The target here is a YCII-related domain-containing protein from Bacteria, and the sequence used may be just one domain of it. The binder is a nanobody, a single antibody domain that grips mainly through three loops, CDR1, CDR2 and CDR3. Residues are counted straight along each chain as shown, not by an antibody numbering scheme.

Target: MPDFMFVYHGGKPPESQEAIDKAMAAWGKWMQDHGPALTDAGNPVGMSKTVTSSGTTDNGGANPVSGYSIVSAADIAEACRIASSNPMVAGGGSVEVAEIVPISM

Starting binder: QVQLQESGGGLVQAGGSLRLSCAASGRTFFILEVGWFRQAPGKEREFVAAIGIYTDKTYDADSVKGRFAISRDNAKNTVYLQMNSLKPEDTAVYYCAARRSQRNYEPPEGYKYWGQGTQVTVSS

Modelled complex:
């Protein structure tokens, strides 16, 4: 069964203990609903940089990454259904869903 | 931030039983797998058993297969290791450990969170 990278973008850091608790509860529910499909729960990430031949820019340009997970699903349509209820979507961020293509050596 | 605390160790006669508990606290719902490892004096830490938190799939080392059983109580955020038919060679410090991935491999390098350990001593 293929693995998909969920790349989280945007969203606002919680600014109070109440907001932190609400975010953690939403992630807890998503994990209860979809935890069996996760191969890696992933992590939030800090501020990013983009490196090109012309130099380095902050925050991944226009669409900074905020975290990731790895999810197993039959196809990209199922992976997107799993992503659609992720707390990042309701929270004003997004989930980029990309199939991980194993390299055969 | 995840903290793990083992309990239930002690002294037991060969052929006896113990149940170890691993209580988890902190941001635990991102933990996908919990395992038990053990270390005898002068030896390397070795894999004993593991359970997938959301899959309930279990894995055990050949040396304990049929004698040890891993289980969990999600409501208490606790993983158990039931140890039956204990032998003197099971004497060790037992550690619970947790990780944010669920891959079918045993090495301790994949586990990021570790408890302090609990001593199990099996007398002849």
């Amino acid at each position: 069964m293929p693995d998909f990278m969920f790349v989280y973008h945007g969203g606002k850091p919680p600014e109070s203990q109440e907001a932190i608790d609400k975010a953690m509860a939403a992630w807890g529910k998503w994990m209860q609903d979809h935890g069996p499909a996760l191969t890696d729960a992933g992590n939030p990430v800090g501020m990013s940089k983009t490196v090109t031949s012309s130099g380095t820019t902050d925050n991944g340009g226009a669409n900074p990454v905020s975290g990731y997970s790895i999810v197993s699903a039959a196809d990209i349509a199922e992976a997107c259904r799993i992503a659609s209820s992720n707390p990042m979507v309701a929270g004003g961020g997004s989930v980029e869903v990309a199939e991980i293509v194993p390299i055969s050596m | 931030q995840v903290q793990l605390q083992e309990s239930g160790g002690g002294l037991v006669q060969a052929g006896g039983s113990l149940r170890l508990s691993c209580a988890a606290s902190g941001r635990t719902f991102f933990i996908l797998e919990v395992g038990w490892f053990r270390q005898a004096p002068g030896k390397e830490r070795e894999f004993v058993a593991a359970i997938g938190i959301y899959t309930d799939k279990t894995y055990d080392a050949d040396s304990v297969k049929g004698r040890f059983a891993i289980s969990r109580d999600n409501a208490k955020n606790t993983v158990y290791l039931q140890m039956n038919s204990l032998k003197p060679e099971d004497t060790a410090v037992y550690y619970c450990a947790a990780r944010r991935s669920q891959r079918n491999y045993e090495p301790p390098e994949g586990y990021k969170y570790w408890g302090q350990g609990t001593q199990v001593t099996v007398s002849s």

Every structure and every verdict on binding below is computed; nothing has been measured in a lab.

In the starting model, the binder sits across a target helix and the loop that follows it. From CDR1, binder Arg27 and Phe29 rest on target Met24, and Phe29 also reaches Trp27, Gly28 and Met31. Binder Phe30 covers Trp27, while binder Leu32 nestles against Leu38, Asp40 and Ala41. From CDR2, binder Tyr54 spans Met31, Gln32, Gly35 and Pro36, with Thr55 beside it on Pro36. CDR3 follows the target's 38–43 loop: binder Arg100 and Gln102 hydrogen-bond to it, and Ser101 lies against Asp40. Each step below is compared with the baseline, meaning the best design so far, and a substitution is kept only if it is predicted to beat that baseline.

The first step pairs a CDR1 change with a CDR2 change. If p.Phe30Leu/p.Thr55Ser is applied to the binder, binding is predicted to go down. Phe30 loses its place on target Trp27, and Leu30 only grazes Ala41. Ser55 no longer holds Pro36, although Arg100 picks up a hydrogen bond to Asn43. A plausible reason is the loss of nonpolar contact, but the pair can't be split into separate contributions.

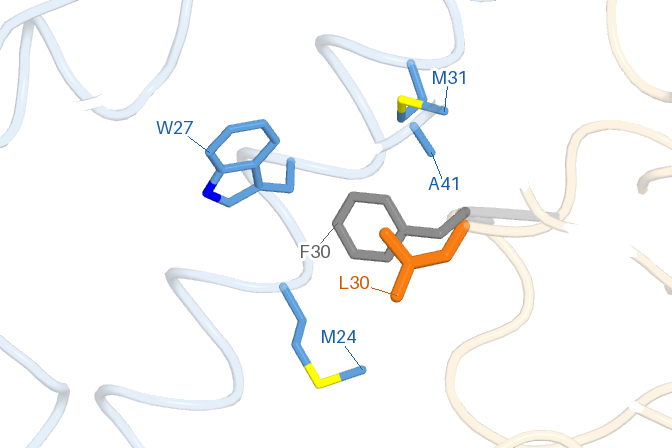
Close-up of p.Phe30Leu with target Met24, Trp27, Met31 and Ala41; the old side chain is gray, the new one orange and the target's residues blue. In every panel, a dashed line is a polar contact in that particular model; the text counts only contacts that most of the models share.

The next step is at the centre of CDR2. Entry — p.Tyr54Thr, binder against the target: a large predicted regression from the baseline. Tyr54 covers Met31, Gln32, Gly35 and Pro36, and with threonine the model no longer gives a placement worth trusting. Threonine is much smaller and has no aromatic ring, so it probably can't cover that patch.

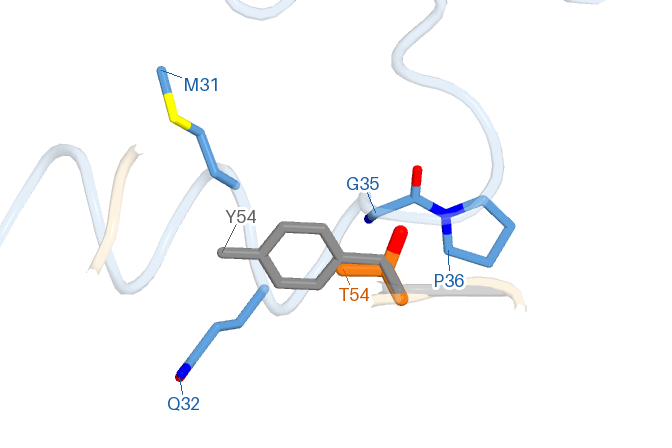
Close-up of p.Tyr54Thr with target Met31, Gln32, Gly35 and Pro36.

Now CDR1, at the residue facing the target's loop. Bottom line on p.Leu32Phe: much poorer predicted binding. Leu32 sits against Leu38, Asp40 and Ala41, and the phenylalanine version has no reliable pose. Both side chains are greasy, so lost hydrophobicity isn't the issue; the bulkier ring may simply not fit.

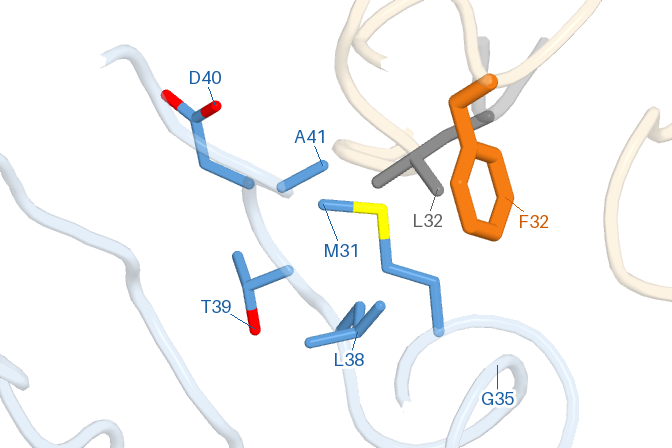
Close-up of p.Leu32Phe with target Met31, Gly35, Leu38, Thr39, Asp40 and Ala41.

This step joins CDR2 and CDR3. With p.Tyr54Trp/p.Arg100Ile, binding is predicted to come out far weaker than for the baseline. Tyr54 covers the helix end, while Arg100 pairs backbone to backbone with Ala41 and uses its side chain to hydrogen-bond to the backbone of Gly42. Neither replacement is placed with confidence. Isoleucine can't make that side-chain hydrogen bond, which may contribute, but the result doesn't say how tryptophan would do alone.

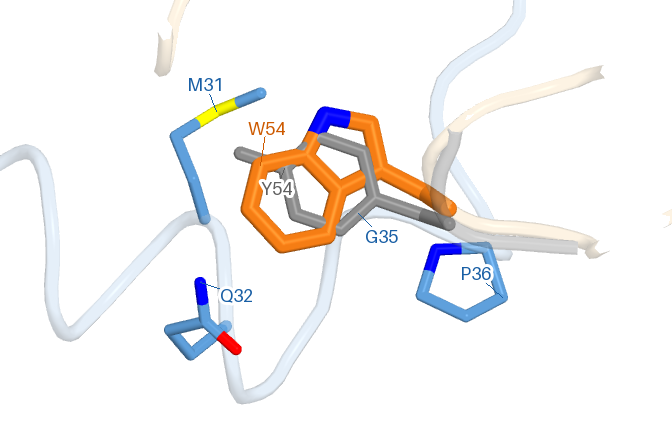
Close-up of p.Tyr54Trp, laid onto the earlier design's pose, with target Met31, Gln32, Gly35 and Pro36.

Next, a small polar residue in CDR3. If p.Ser101Asp is applied to the binder, binding is predicted to go down sharply. Ser101 rests against target Asp40, and the aspartate version loses any dependable pose. The likely reason is charge: this puts a second negative group next to one already there.

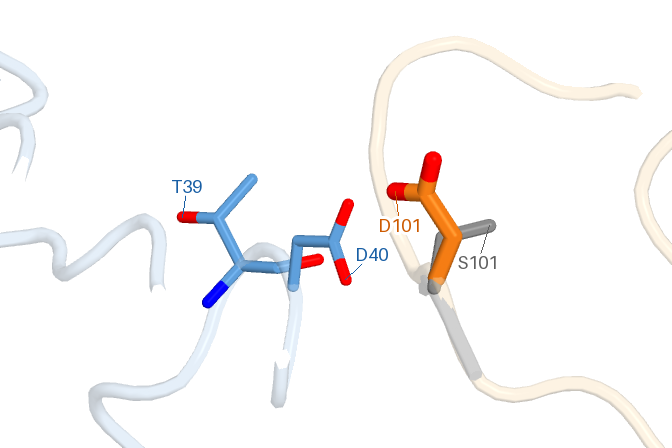
Close-up of p.Ser101Asp with target Thr39 and Asp40.

One position further along CDR3 is Gln102. Entry — p.Gln102Phe, binder against the target: a large predicted regression from the baseline. Gln102's side chain hydrogen-bonds to the backbone of Gly35 and Leu38, while its own backbone pairs with that of Thr39. The phenylalanine model isn't trustworthy enough to show what replaces them. Phenylalanine's side chain can't form ordinary hydrogen bonds of that kind, which probably hurts.

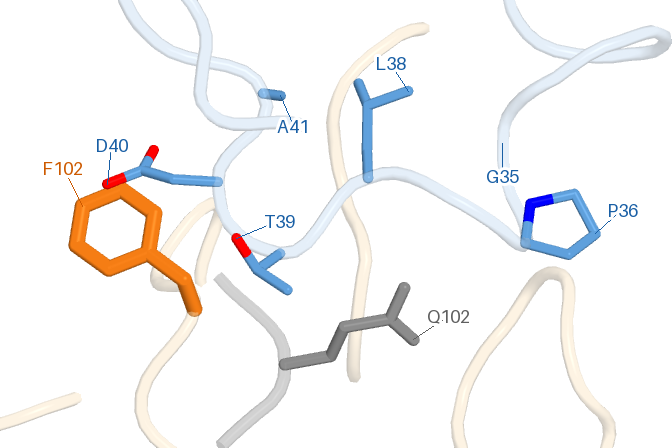
Close-up of p.Gln102Phe, laid onto the earlier design's pose, with target Gly35, Pro36, Leu38, Thr39, Asp40 and Ala41.

Back to CDR1, with a close relative of leucine. Bottom line on p.Leu32Ile: much poorer predicted binding. The residue being replaced still touches Leu38, Asp40 and Ala41, and isoleucine gives no settled pose. The two side chains match in size and greasiness, so the spot seems to be sensitive to shape as well.

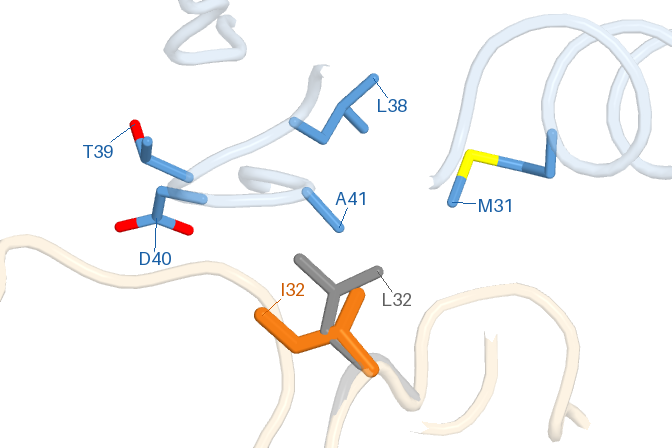
Close-up of p.Leu32Ile, laid onto the earlier design's pose, with target Met31, Leu38, Thr39, Asp40 and Ala41.

The next step returns to CDR3. With p.Gln102Lys, binding is predicted to come out stronger than for the baseline. Lys102 gives up the side-chain hydrogen bonds to Gly35 and Leu38 but keeps the backbone pairing with Thr39. Around it, Leu32 gains contact with Thr39, Ser101 hydrogen-bonds to Asp40, and Arg103 forms a salt bridge with Asp3. The gain may therefore come from these neighbours more than from the lysine's own contacts. This design becomes the baseline.

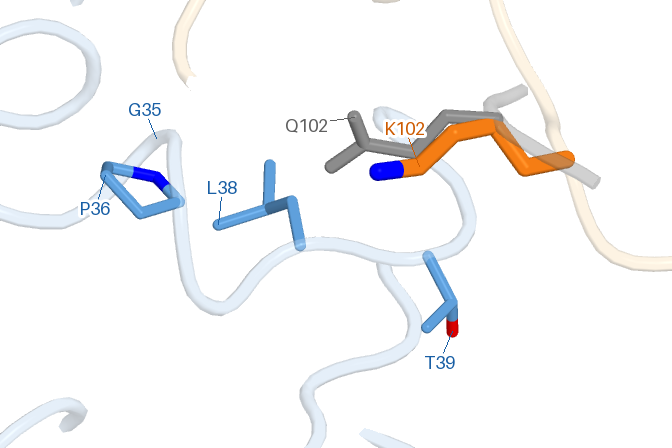
Close-up of p.Gln102Lys with target Gly35, Pro36, Leu38 and Thr39.

An earlier CDR2 substitution is now repeated on the new baseline. If p.Tyr54Thr is applied to the binder, binding is again predicted to go down by a wide margin. Tyr54 has the same four partners as before, Met31, Gln32, Gly35 and Pro36, and threonine again leaves the pose unresolved. The improved CDR3 doesn't appear to make up for losing the large aromatic side chain.

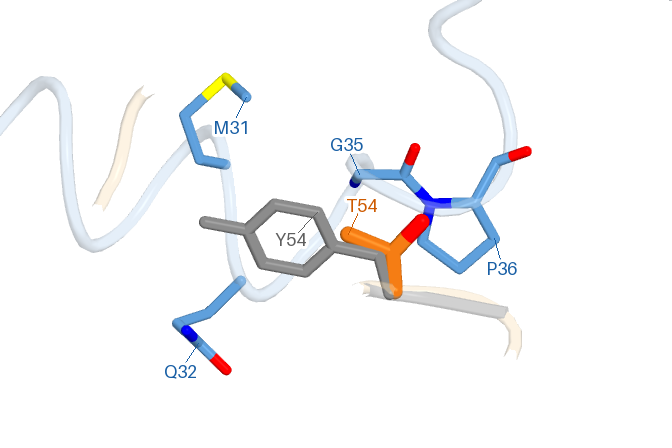
Close-up of p.Tyr54Thr, laid onto the earlier design's pose, with target Met31, Gln32, Gly35 and Pro36.

Further along CDR3 lies a proline with no steady contact to the target. Entry — p.Pro107Arg, binder against the target: no predicted change from the baseline. Arg107 doesn't make lasting contact either. Nearby, Lys102 gains side-chain hydrogen bonds to the backbone of Pro36 and Leu38 and rests on Leu38, but Ser101 loses its contacts with Asp40 and Arg103 moves off Thr39. These gains and losses may roughly cancel. The baseline keeps its proline.

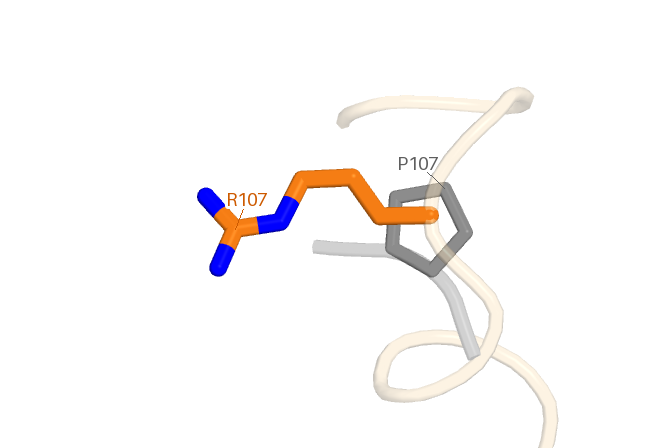
Close-up of p.Pro107Arg, with no target residue close enough to be drawn.

This step combines CDR1 and CDR3. Bottom line on p.Leu32Asp/p.Arg103Lys: much poorer predicted binding. Leu32 touches Leu38, Thr39, Asp40 and Ala41; Arg103 has its salt bridge with Asp3 and also touches Thr39 and Ile70. Neither new residue is placed reliably. Setting a negative charge beside target Asp40 is a likely problem, though the pair doesn't show what the lysine contributes.

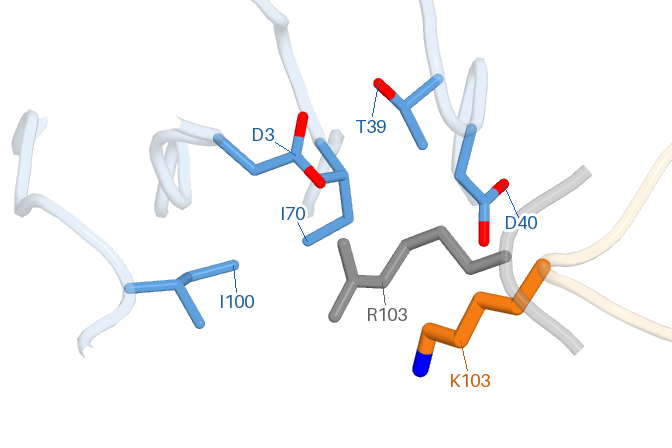
Close-up of p.Arg103Lys with target Asp3, Thr39, Asp40, Ile70 and Ile100.

Another pair spans CDR1 and CDR2. With p.Leu32Thr/p.Thr55Leu, binding is predicted to come out far weaker than for the baseline. Leu32 loses its secure place against the 38–41 stretch, and Thr55 its place on Pro36, with no dependable pose for either replacement. Threonine is smaller and more polar than leucine, which may matter at position 32, but the effect of Leu55 can't be separated out.

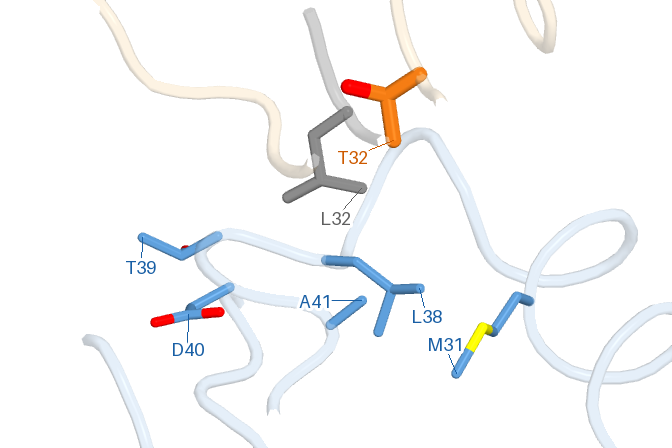
Close-up of p.Leu32Thr with target Met31, Leu38, Thr39, Asp40 and Ala41.

Next comes the CDR2 residue just before Tyr54. If p.Ile53Gln is applied to the binder, binding is predicted to go down by a large amount. Ile53 has no steady contact with the target, and the glutamine version has no confident placement. The contacts don't explain this drop; an indirect effect on the loop is possible, but nothing here shows it.

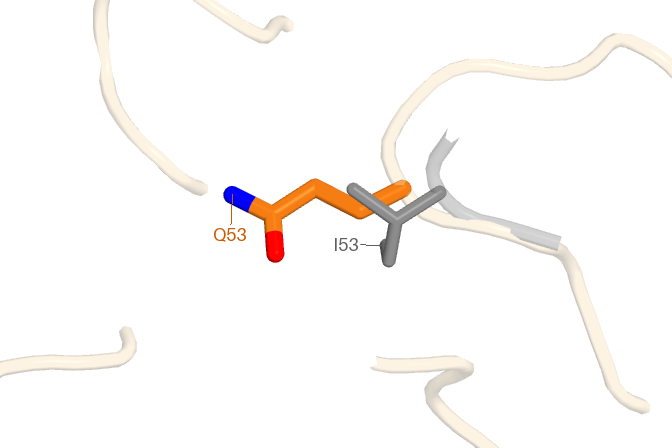
Close-up of p.Ile53Gln, laid onto the earlier design's pose, with no target residue close enough to be drawn.

The following step changes CDR1 and CDR3 together. Entry — p.Phe30Trp/p.Ser101Asp, binder against the target: a large predicted regression from the baseline. Phe30 sits on Trp27 and Ala41, while Ser101 hydrogen-bonds to Asp40 and to the backbone of Thr39. Neither replacement settles into a trusted pose. The aspartate again brings negative charge towards Asp40, a likely handicap, so this says little about tryptophan at position 30.

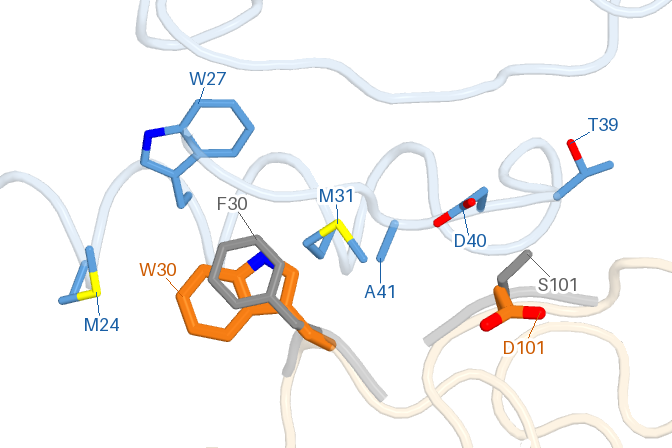
Close-up of p.Phe30Trp/p.Ser101Asp with target Met24, Trp27, Met31, Thr39, Asp40 and Ala41.

Now a CDR1 and CDR2 pair over the helix. Bottom line on p.Arg27Gly/p.Tyr54His: much poorer predicted binding. Arg27 rests on Met24, and Tyr54 covers Met31 through Pro36; both replacements lack a reliable pose. Histidine is aromatic but smaller than tyrosine and may cover less of the patch, while glycine has no side chain to offer Met24. The two effects remain tangled.

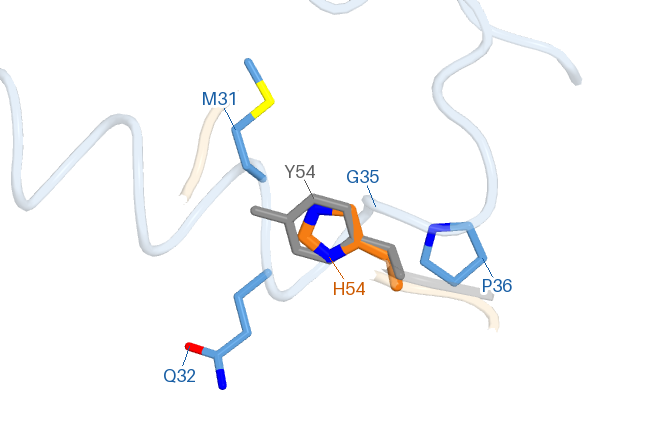
Close-up of p.Tyr54His with target Met31, Gln32, Gly35 and Pro36.

Phe30 is next, this time by itself. With p.Phe30Val, binding is predicted to come out far weaker than for the baseline. Phe30 holds Trp27 and Ala41; Val30 loses Trp27 and makes only marginal contact with Met31 and Ala41. Valine is greasy too, so its smaller size and missing ring are the likelier trouble.

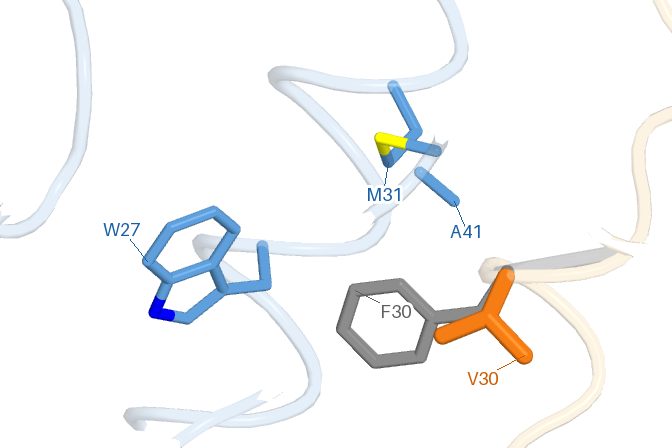
Close-up of p.Phe30Val with target Trp27, Met31 and Ala41.

Two positively charged residues change in this step. If p.Arg27Ile/p.Arg103Lys is applied to the binder, binding is predicted to stay flat. Ile27 still rests on Met24, and Lys103 keeps the salt bridge with Asp3 while giving up Thr39 and Ile70. Ser101 also loses its hydrogen bond to Asp40. Keeping the nonpolar contact and the charge pairing probably limits the damage. The baseline retains both arginines.

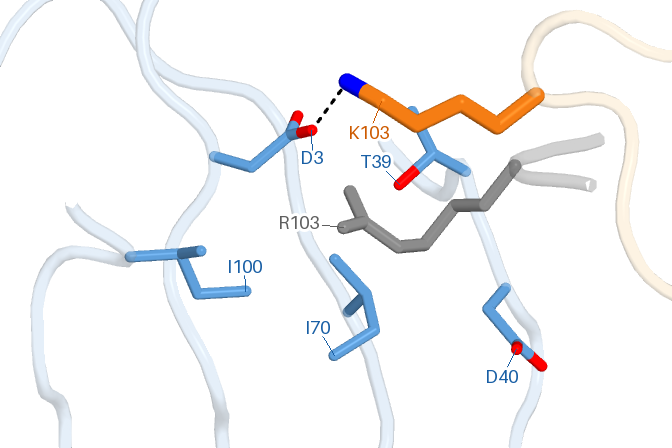
Close-up of p.Arg103Lys with target Asp3, Thr39, Asp40, Ile70 and Ile100.

Another step pairs CDR1 with CDR3. Entry — p.Glu33Leu/p.Arg100Lys, binder against the target: a predicted improvement on the baseline. Residue 33 has no steady target contact before or after. Lys100 keeps the backbone pairing with Ala41 and the side-chain hydrogen bond to the backbone of Gly42, then adds contact with Ala41 and a hydrogen bond to Asn43. Lys102 also gains hydrogen bonds to the backbone of Pro36 and Leu38, and touches Thr39. Against that, Ser101 loses its hydrogen bond to Asp40 and Arg103 its contact with Ile70. The added polar contacts may help, but the pair doesn't reveal which substitution matters. Both carry forward into the baseline.

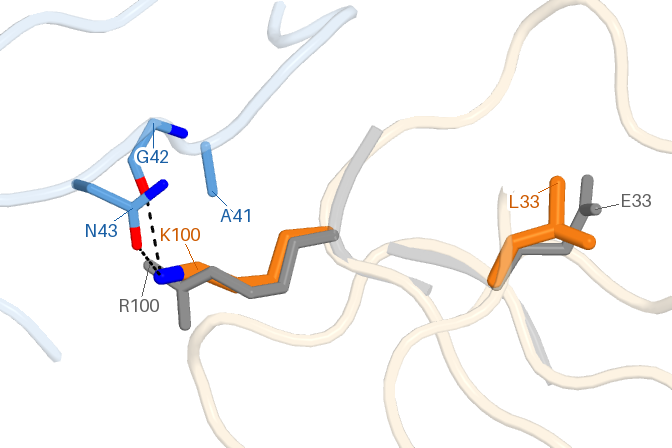
Close-up of p.Glu33Leu/p.Arg100Lys with target Ala41, Gly42 and Asn43.

The last step touches the edge of the helix contact. Bottom line on p.Arg27Glu/p.Thr55Val: predicted binding is unaffected. Glu27 scarcely reaches Met24, while Val55 stays on Pro36. Lys102 trades its contact with Thr39 for one with Leu38. Holding on to Pro36 may be enough to offset the weaker contact at residue 27. The baseline stands.

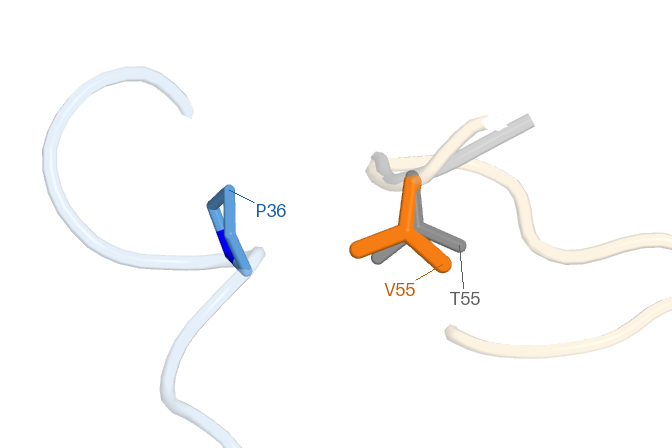
Close-up of p.Thr55Val with target Pro36.

The overall best is therefore the starting binder plus p.Gln102Lys, p.Glu33Leu and p.Arg100Lys, and its predicted binding is far better than the start's.

Final binder: QVQLQESGGGLVQAGGSLRLSCAASGRTFFILLVGWFRQAPGKEREFVAAIGIYTDKTYDADSVKGRFAISRDNAKNTVYLQMNSLKPEDTAVYYCAARKSKRNYEPPEGYKYWGQGTQVTVSS

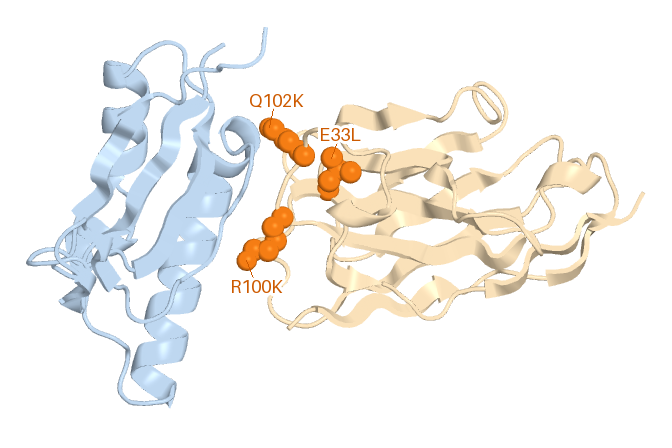
The whole final complex, with the target pale blue, the binder pale orange and the side chains that differ from the start shown as orange spheres.

So what does this target want from a binder? The predictions favor a greasy, partly aromatic surface over the helix, joined to a polar, positively charged CDR3 along the 38–43 loop. Keep Tyr54 over Met31, Gln32, Gly35 and Pro36: threonine fails there twice in the models, while tryptophan and histidine were tried only alongside other changes. Keep Phe30 on Trp27, since valine alone is predicted to be much worse; leucine also lost that contact, though in a pair, and tryptophan is unsettled. Leu32 is the strictest position, with phenylalanine and isoleucine each predicted to fail alone.

In CDR3, lysine at 102 is favored over glutamine, and phenylalanine is best avoided. Lysine at 100 looks promising, but it was only tested with p.Glu33Leu. Position 103 suits a positive charge facing Asp3, and lysine may serve as well as arginine. Keep Ser101 small and uncharged, because aspartate beside Asp40 is predicted to be costly.

Position 27 seems more forgiving: isoleucine and glutamate both appear in pairs predicted to hold level. Thr55 may accept valine, with the same caveat. Finally, don't treat a residue as free to change just because it doesn't touch the target; Ile53 doesn't, yet replacing it with glutamine is predicted to be very damaging.